The target was the chemotaxis phosphatase CheX.

Target sequence: MVMDVKEAVHSAVSATMEEMFFLEPQASDFLWSKVRVLEPCTGSVTMAFPRTLLIQAAHGLFGEQERIREQMLWDTLAEVVNTVAGRIMSNLLPPDSTFRLSVPESGTGWPAKDGEPILYMTDGGGFVVMTDGLADCSE

Starting nanobody, numbered sequentially along the chain: QVQLQESGGGLVQAGGSLRLSCAASGNIQSISSRGWYRQAPGKEREFVAAISLYGRPYYADSVKGRFTISRDNAKNTVYLQMNSLKPEDTAVYYCASGLFLYWGQGTQVTVSS

In silico complex, binder last:
């Protein structure tokens, strides 16, 4: 049986959180952001982070003493996705090539399926990356 | 390769004003966040101000109300208008891109009494 990718990711995260951290995560505890490649190809990079991991990242950007407000999380997430997408494109394209990315779009919960999700684990928690259409960029 | 070049630093008396500029050049995308960080001798580098890729400004409490960050996307340049300067603002000011991928060389700001 092939489980839907969204269901598989949610199930894995939920089980891990309940067993190791005594938490009951919900889809609404995740924030996602997507950047689309506009040139030289069409494709996208989407990332989804738990709120707690984004709070840690925001402290890195704004200082450990700052109170992290909701808009700071959205801006932090957008910056992470934009940076990851830019690095992906720099890795795929010849040196000194140019590319153009969209302004990121963001939302709560699980993003629409745009490729196979990959779960990354850190000491601060896990996050998901999905890419779509990027193989055509290197051709 | 992306290069960030700060300018506009100098010596100014307390209560005065300076405007710092951070021009980005090289192989960059047209929209990215930029921030200003400062480091006084013997101290850790600290956050001063940032403008997100959506254009939203953020300020450290110590400069809120006195400093204003703005962006000119056409020139790929970010500005820091510093008013009501205090001796405590003396530091080397660095411009950095989001997630600290690129840093400028820094510009000295010295505020004398």
């Amino acid at each position: 049986m092939v489980m839907d990718v969204k269901e598989a990711v949610h199930s894995a995260v939920s089980a891990t959180m309940e067993e190791m951290f005594f938490l009951e995560p919900q889809a609404s505890d995740f924030l996602w952001s997507k950047v689309r490649v506009l040139e030289p190809c069409t494709g996208s990079v989407t990332m989804a982070f738990p709120r707690t991991l984004l709070i840690q990242a925001a402290h890195g950007l704004f200082g450990e003493q700052e109170r992290i407000r909701e808009q700071m999380l959205w801006d932090t997430l957008a910056e992470v996705v934009n940076t990851v997408a830019g690095r992906i494109m720099s890795n795929l394209l010849p040196p000194d090539s140019t590319f153009r990315l969209s302004v990121p779009e963001s939302g709560t919960g699980w993003p629409a399926k745009d490729g196979e999700p990959i779960l990354y684990m850190t000491d601060g928690g896990g996050f998901v990356v999905m890419t779509d259409g990027l193989a055509d960029c290197s051709e | 390769q992306v290069q960030l070049q700060e300018s506009g630093g100098g010596l100014v008396q307390a209560g005065g004003s300076l405007r710092l500029s951070c021009a980005a050049s090289g192989n960059i995308q047209s929209i990215s966040s930029r921030g200003w960080y400062r480091q006084a001798p013997g101290k850790e580098r600290e956050f001063v101000a940032a403008i997100s890729l959506y254009g939203r400004p953020y300020y450290a409490d110590s400069v809120k109300g006195r400093f204003t960050i703005s962006r000119d996307n056409a020139k790929n340049t970010v500005y820091l208008q510093m008013n009501s300067l205090k001796p405590e603002d003396t530091a080397v000011y660095y411009c950095a891109s989001g997630l600290f991928l690129y840093w400028g060389q820094g510009t000295q700001v010295t505020v004398s009494s």

All structures and binding effects described here were computed, not measured.

The first replacement, Asn27Asp in CDR1, probably left the binder holding the target about as tightly. Asn27 had hydrogen-bonded to the backbone of target Ser97, whereas the aspartate only grazed target Ser90 and Phe99. That bond seemed to matter little, and the starting design was retained.

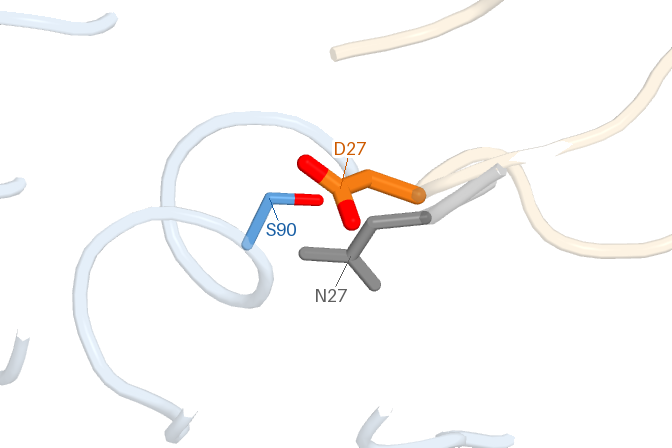
Asn27Asp near target Ser90, with the old binder laid onto the new pose, the old side chain gray, the new one orange and the target residue blue. Dashes in these pictures mark polar contacts in a single prediction; the text counts only contacts that most of the models share.

Tyr58Arg/Phe100Val probably impaired binding. In CDR2, Tyr58 had rested against target Phe62, Met72 and Asp75 and hydrogen-bonded to that aspartate, while Phe100 in CDR3 had covered target Gly60 and Leu61. The variant could not be placed reliably on the target, so its contacts were unknown. Lost aromatic packing was a plausible cause, but neither replacement could be blamed alone, and both were dropped.

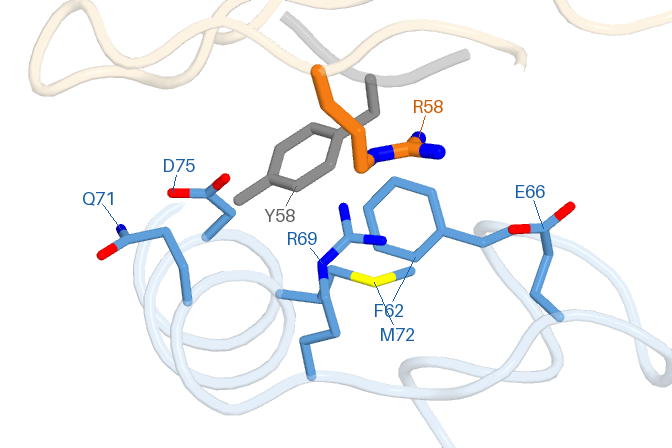
Tyr58Arg with target Phe62, Glu66, Arg69, Gln71, Met72 and Asp75.

With Phe100Leu/Leu101Tyr in CDR3, the binder was predicted to bind far more tightly. Leu100 still lay against target Leu61, though no longer against Gly60, and Tyr101 leaned on target Arg87, where the old leucine had met both Thr83 and Arg87. Hydrogen bonds also appeared elsewhere, from binder Ser32 to target Glu79 and Asn82, and from the backbone of binder Gly98 to target Arg87. The pair may have let the loops settle better, although the step did not separate their contributions. This became the best design so far.

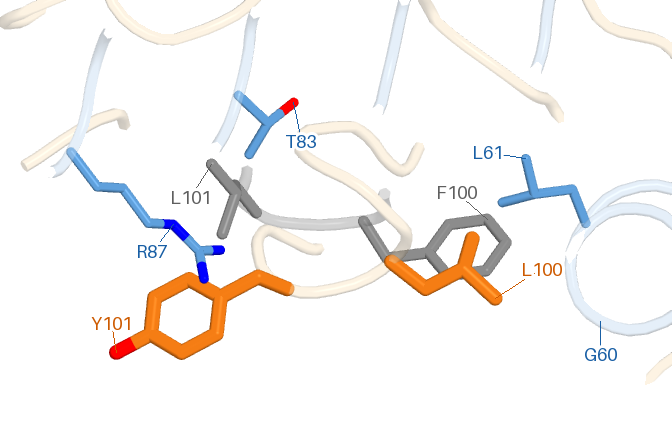
Phe100Leu/Leu101Tyr with target Gly60, Leu61, Thr83 and Arg87.

Put simply, Ser32Leu made the modelled binder stick less tightly. This CDR1 position traded its hydrogen bonds to target Glu79 and Asn82 for packing against those residues, Ala78 and Pro104. Binder Gln29 gained a backbone hydrogen bond to target Asn82, but binder Leu53 and Tyr54 both came off target Ala78. The leucine likely crowded its neighbours and covered polar groups it could not satisfy, so the serine stayed.

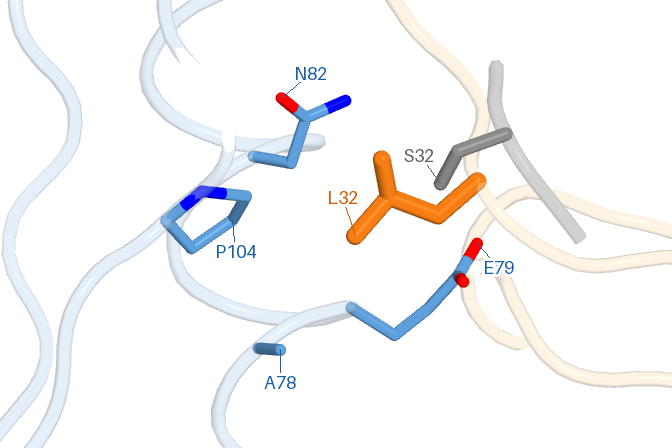
Ser32Leu with target Ala78, Glu79, Asn82 and Pro104.

Predicted affinity following Tyr59Trp, relative to the best design so far, was about the same. Tyr59 in CDR2 had only brushed target Glu66, and the tryptophan found no consistent partner. A larger ring apparently had little to offer at the fringe of the interface, and it was not kept.

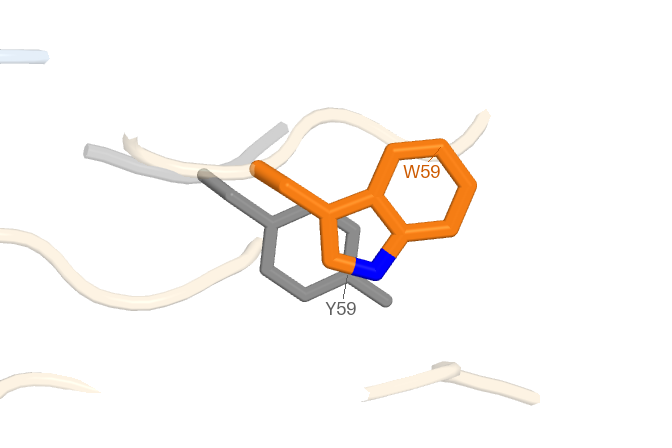
Tyr59Trp, with no target residue near enough to be drawn.

Ser33Gly in CDR1 probably left the binder holding the target more tightly. The serine had hydrogen-bonded to target Glu79, and the glycine bonded to the same helix residue through its backbone. Removing the side chain may have eased the approach of the main chain to the carboxylate, or allowed a more comfortable loop conformation. Gly33 was carried forward.

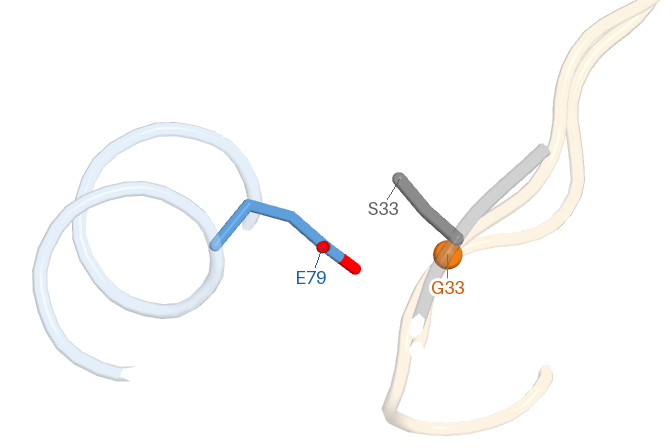
Ser33Gly with target Glu79.

Ser30Lys probably made no real difference to binding. The serine in CDR1 had sat against target Gly86, and the longer lysine lay against target Ser90 instead. One modest contact seemed to substitute for another, with no salt bridge for the new charge, and Ser30 remained.

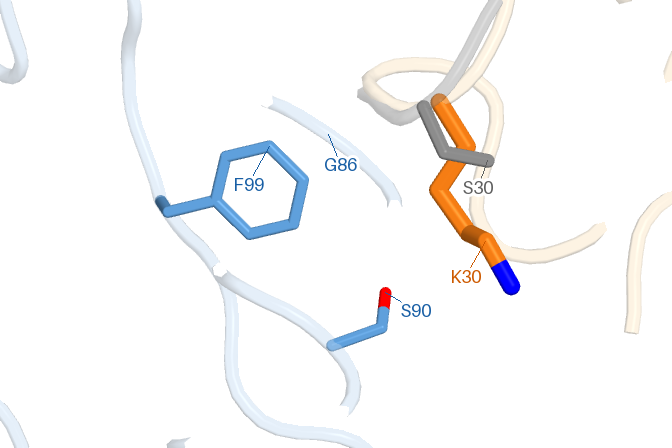
Ser30Lys with target Gly86, Ser90 and Phe99.

With Arg56Pro in CDR2, the binder was predicted to bind far less tightly. Arg56 had lain along target Gln71 and formed a salt bridge with target Asp75, which the proline scarcely reached. Binder Ser52 also lost its hydrogen bond and packing with that aspartate, and binder Tyr54 left target Ala78 while gaining contact with Pro104. Proline donates no hydrogen bond and restricts the backbone, so it may have distorted the loop as well as removing a polar partner. It was discarded.

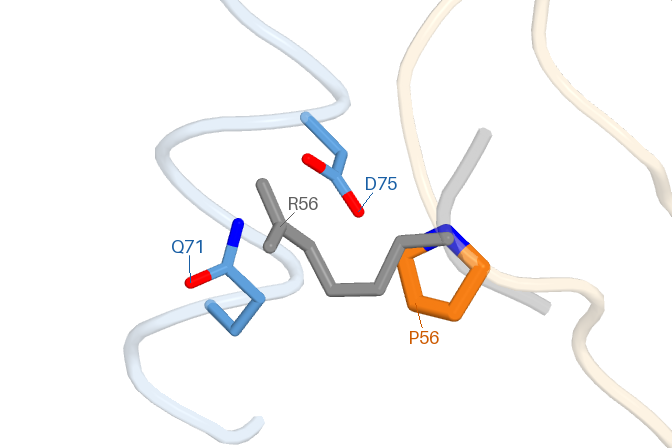
Arg56Pro with target Gln71 and Asp75.

In short, Tyr54Met left the modelled binder sticking much as before. The CDR2 tyrosine had touched target Ala78 and Val103 and hydrogen-bonded to the backbone of target Pro104. Methionine kept only the Val103 contact, which suggested that hydrophobic cover there was sufficient. With nothing gained, Tyr54 stayed.

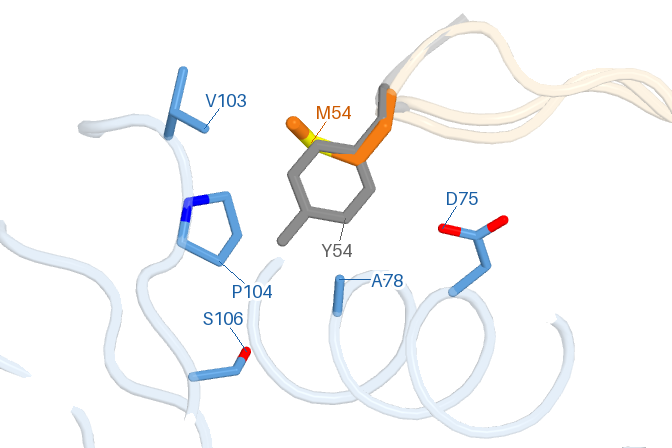
Tyr54Met with target Asp75, Ala78, Val103, Pro104 and Ser106.

Computed affinity following Tyr54Phe was about level with that of the best design so far. Without the hydroxyl, the hydrogen bond to the target backbone disappeared, but the ring nestled against target Ala78, Val103 and Pro104. As with methionine, nonpolar contact appeared to be enough. The tyrosine was again retained.

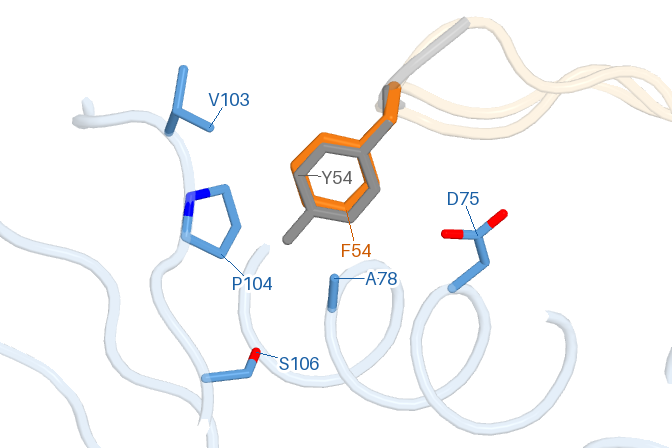
Tyr54Phe with target Asp75, Ala78, Val103, Pro104 and Ser106.

Asn27Tyr probably left the binder's grip about the same. In the best design so far, Asn27 hydrogen-bonded to target Ser90. The tyrosine bonded instead to the backbone of target Ser97 and lay against Ser97 and Phe99 in that loop, while binder Ser32 lost its bond to target Glu79. Gains and losses may have cancelled, or the position may simply have contributed little. The replacement was not adopted.

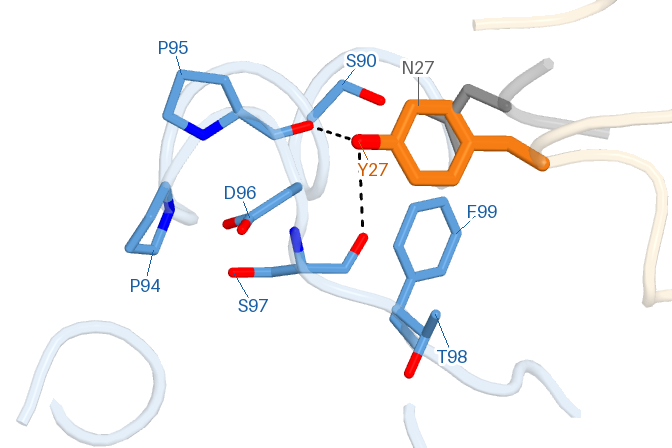
Asn27Tyr with target Ser90 and the stretch from Pro94 to Phe99.

Tyr101Thr in CDR3 probably weakened binding. The tyrosine had pressed against target Arg87, and the threonine hydrogen-bonded to it instead. An aromatic ring offers a broad face to an arginine side chain, and a small hydroxyl competing with water was presumably a poor substitute. Tyr101 was kept.

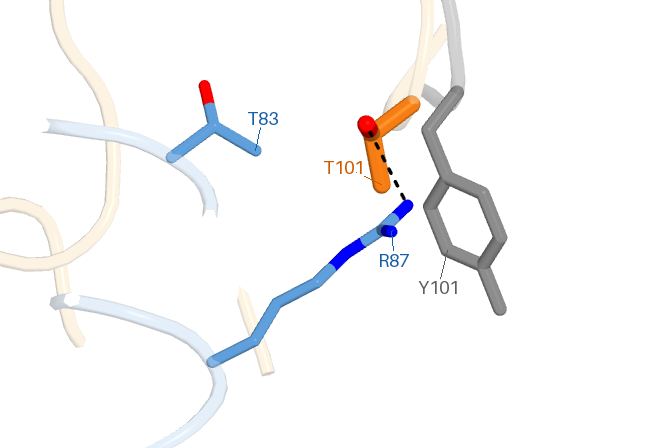
Tyr101Thr with target Thr83 and Arg87.

With Asn27Phe, the binder was expected to bind about as tightly. The hydrogen bond to target Ser90 was lost, and the ring only skimmed target Ser97. Aspartate, tyrosine and phenylalanine had now all been tolerated here, pointing to a position that bore little of the load. Asn27 stayed.

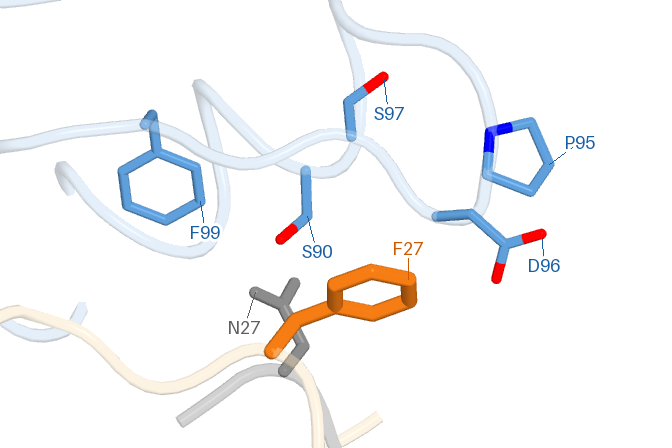
Asn27Phe with target Ser90, Pro95, Asp96, Ser97 and Phe99.

Put plainly, Gly98Asn in CDR3 made the modelled binder stick less tightly. Both residues made only glancing contact with target Thr83, so the contacts did not explain the loss. The loop may have needed the small size or backbone freedom of glycine, which was retained.

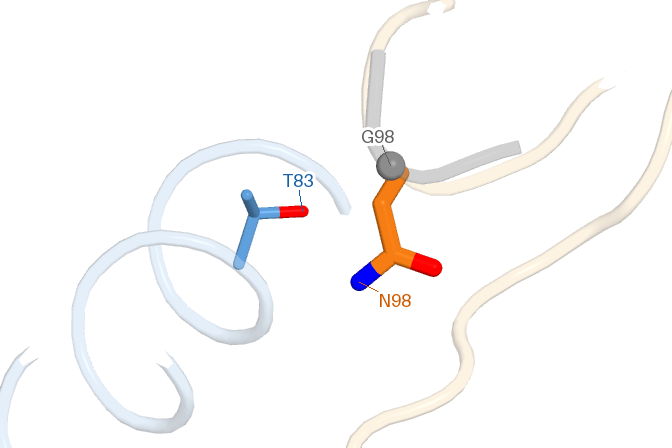
Gly98Asn with target Thr83.

Predicted affinity following Arg56Asn, relative to the best design so far, increased. The arginine's salt bridge to target Asp75 and its contact with Gln71 gave way to an asparagine that both hydrogen-bonded to Asp75 and sat against it. Binder Gln29 gained contact with target Leu101, although hydrogen bonds were lost from binder Ser32 to target Glu79 and from binder Tyr58 to the backbone of target Gln71. Taken with the proline result, this suggested that position 56 needed to supply a polar partner for the aspartate without disturbing the loop, and that positive charge was dispensable. Asn56 was adopted.

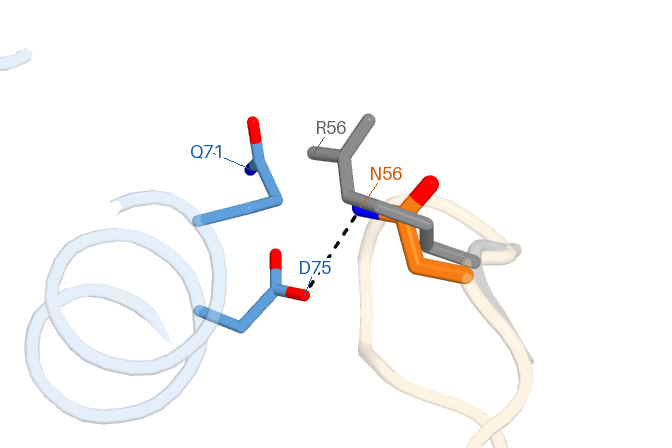
Arg56Asn with target Gln71 and Asp75.

The best design overall carried Ser33Gly/Arg56Asn/Phe100Leu/Leu101Tyr. It was predicted to bind far more tightly than the starting nanobody, and its interface was modelled with confidence.

Final sequence: QVQLQESGGGLVQAGGSLRLSCAASGNIQSISGRGWYRQAPGKEREFVAAISLYGNPYYADSVKGRFTISRDNAKNTVYLQMNSLKPEDTAVYYCASGLLYYWGQGTQVTVSS

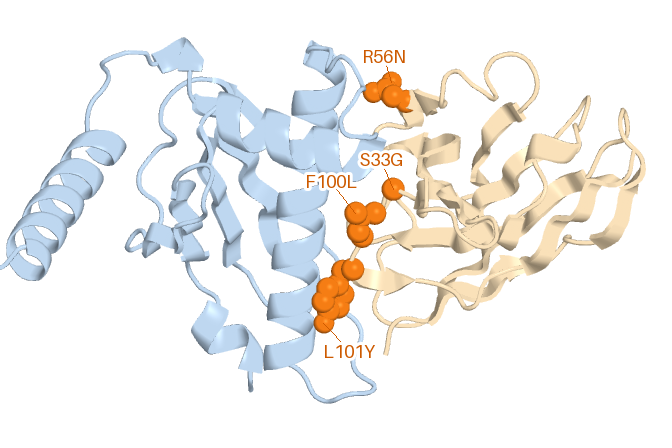
The whole final complex, with the target pale blue, the binder pale orange and the side chains that differ from the start as orange spheres.

The predictions favored a binder that met the target's polar helix residues Asp75, Glu79 and Asn82 with hydrogen bonds, mostly from compact residues. Binder Ser52, Asn56 and Tyr58 gathered around the aspartate, the backbones of binder Gly33 and Leu53 engaged the glutamate, and binder Ser32 bonded to the asparagine.

Around that centre they favored hydrophobic and aromatic side chains. Binder Leu99 and Leu100 covered target Leu61, binder Phe47 and Tyr58 covered target Phe62, and binder Tyr101 lay against target Arg87, although of these only position 101 was varied alone. Binder position 54 accepted tyrosine, phenylalanine or methionine against target Val103, and positions 27, 30 and 59 were indifferent to what was tried. The predictions argued against leucine's bulk at binder position 32, proline at 56, asparagine in place of Gly98, threonine in place of the ring at 101, and the combination Tyr58Arg/Phe100Val.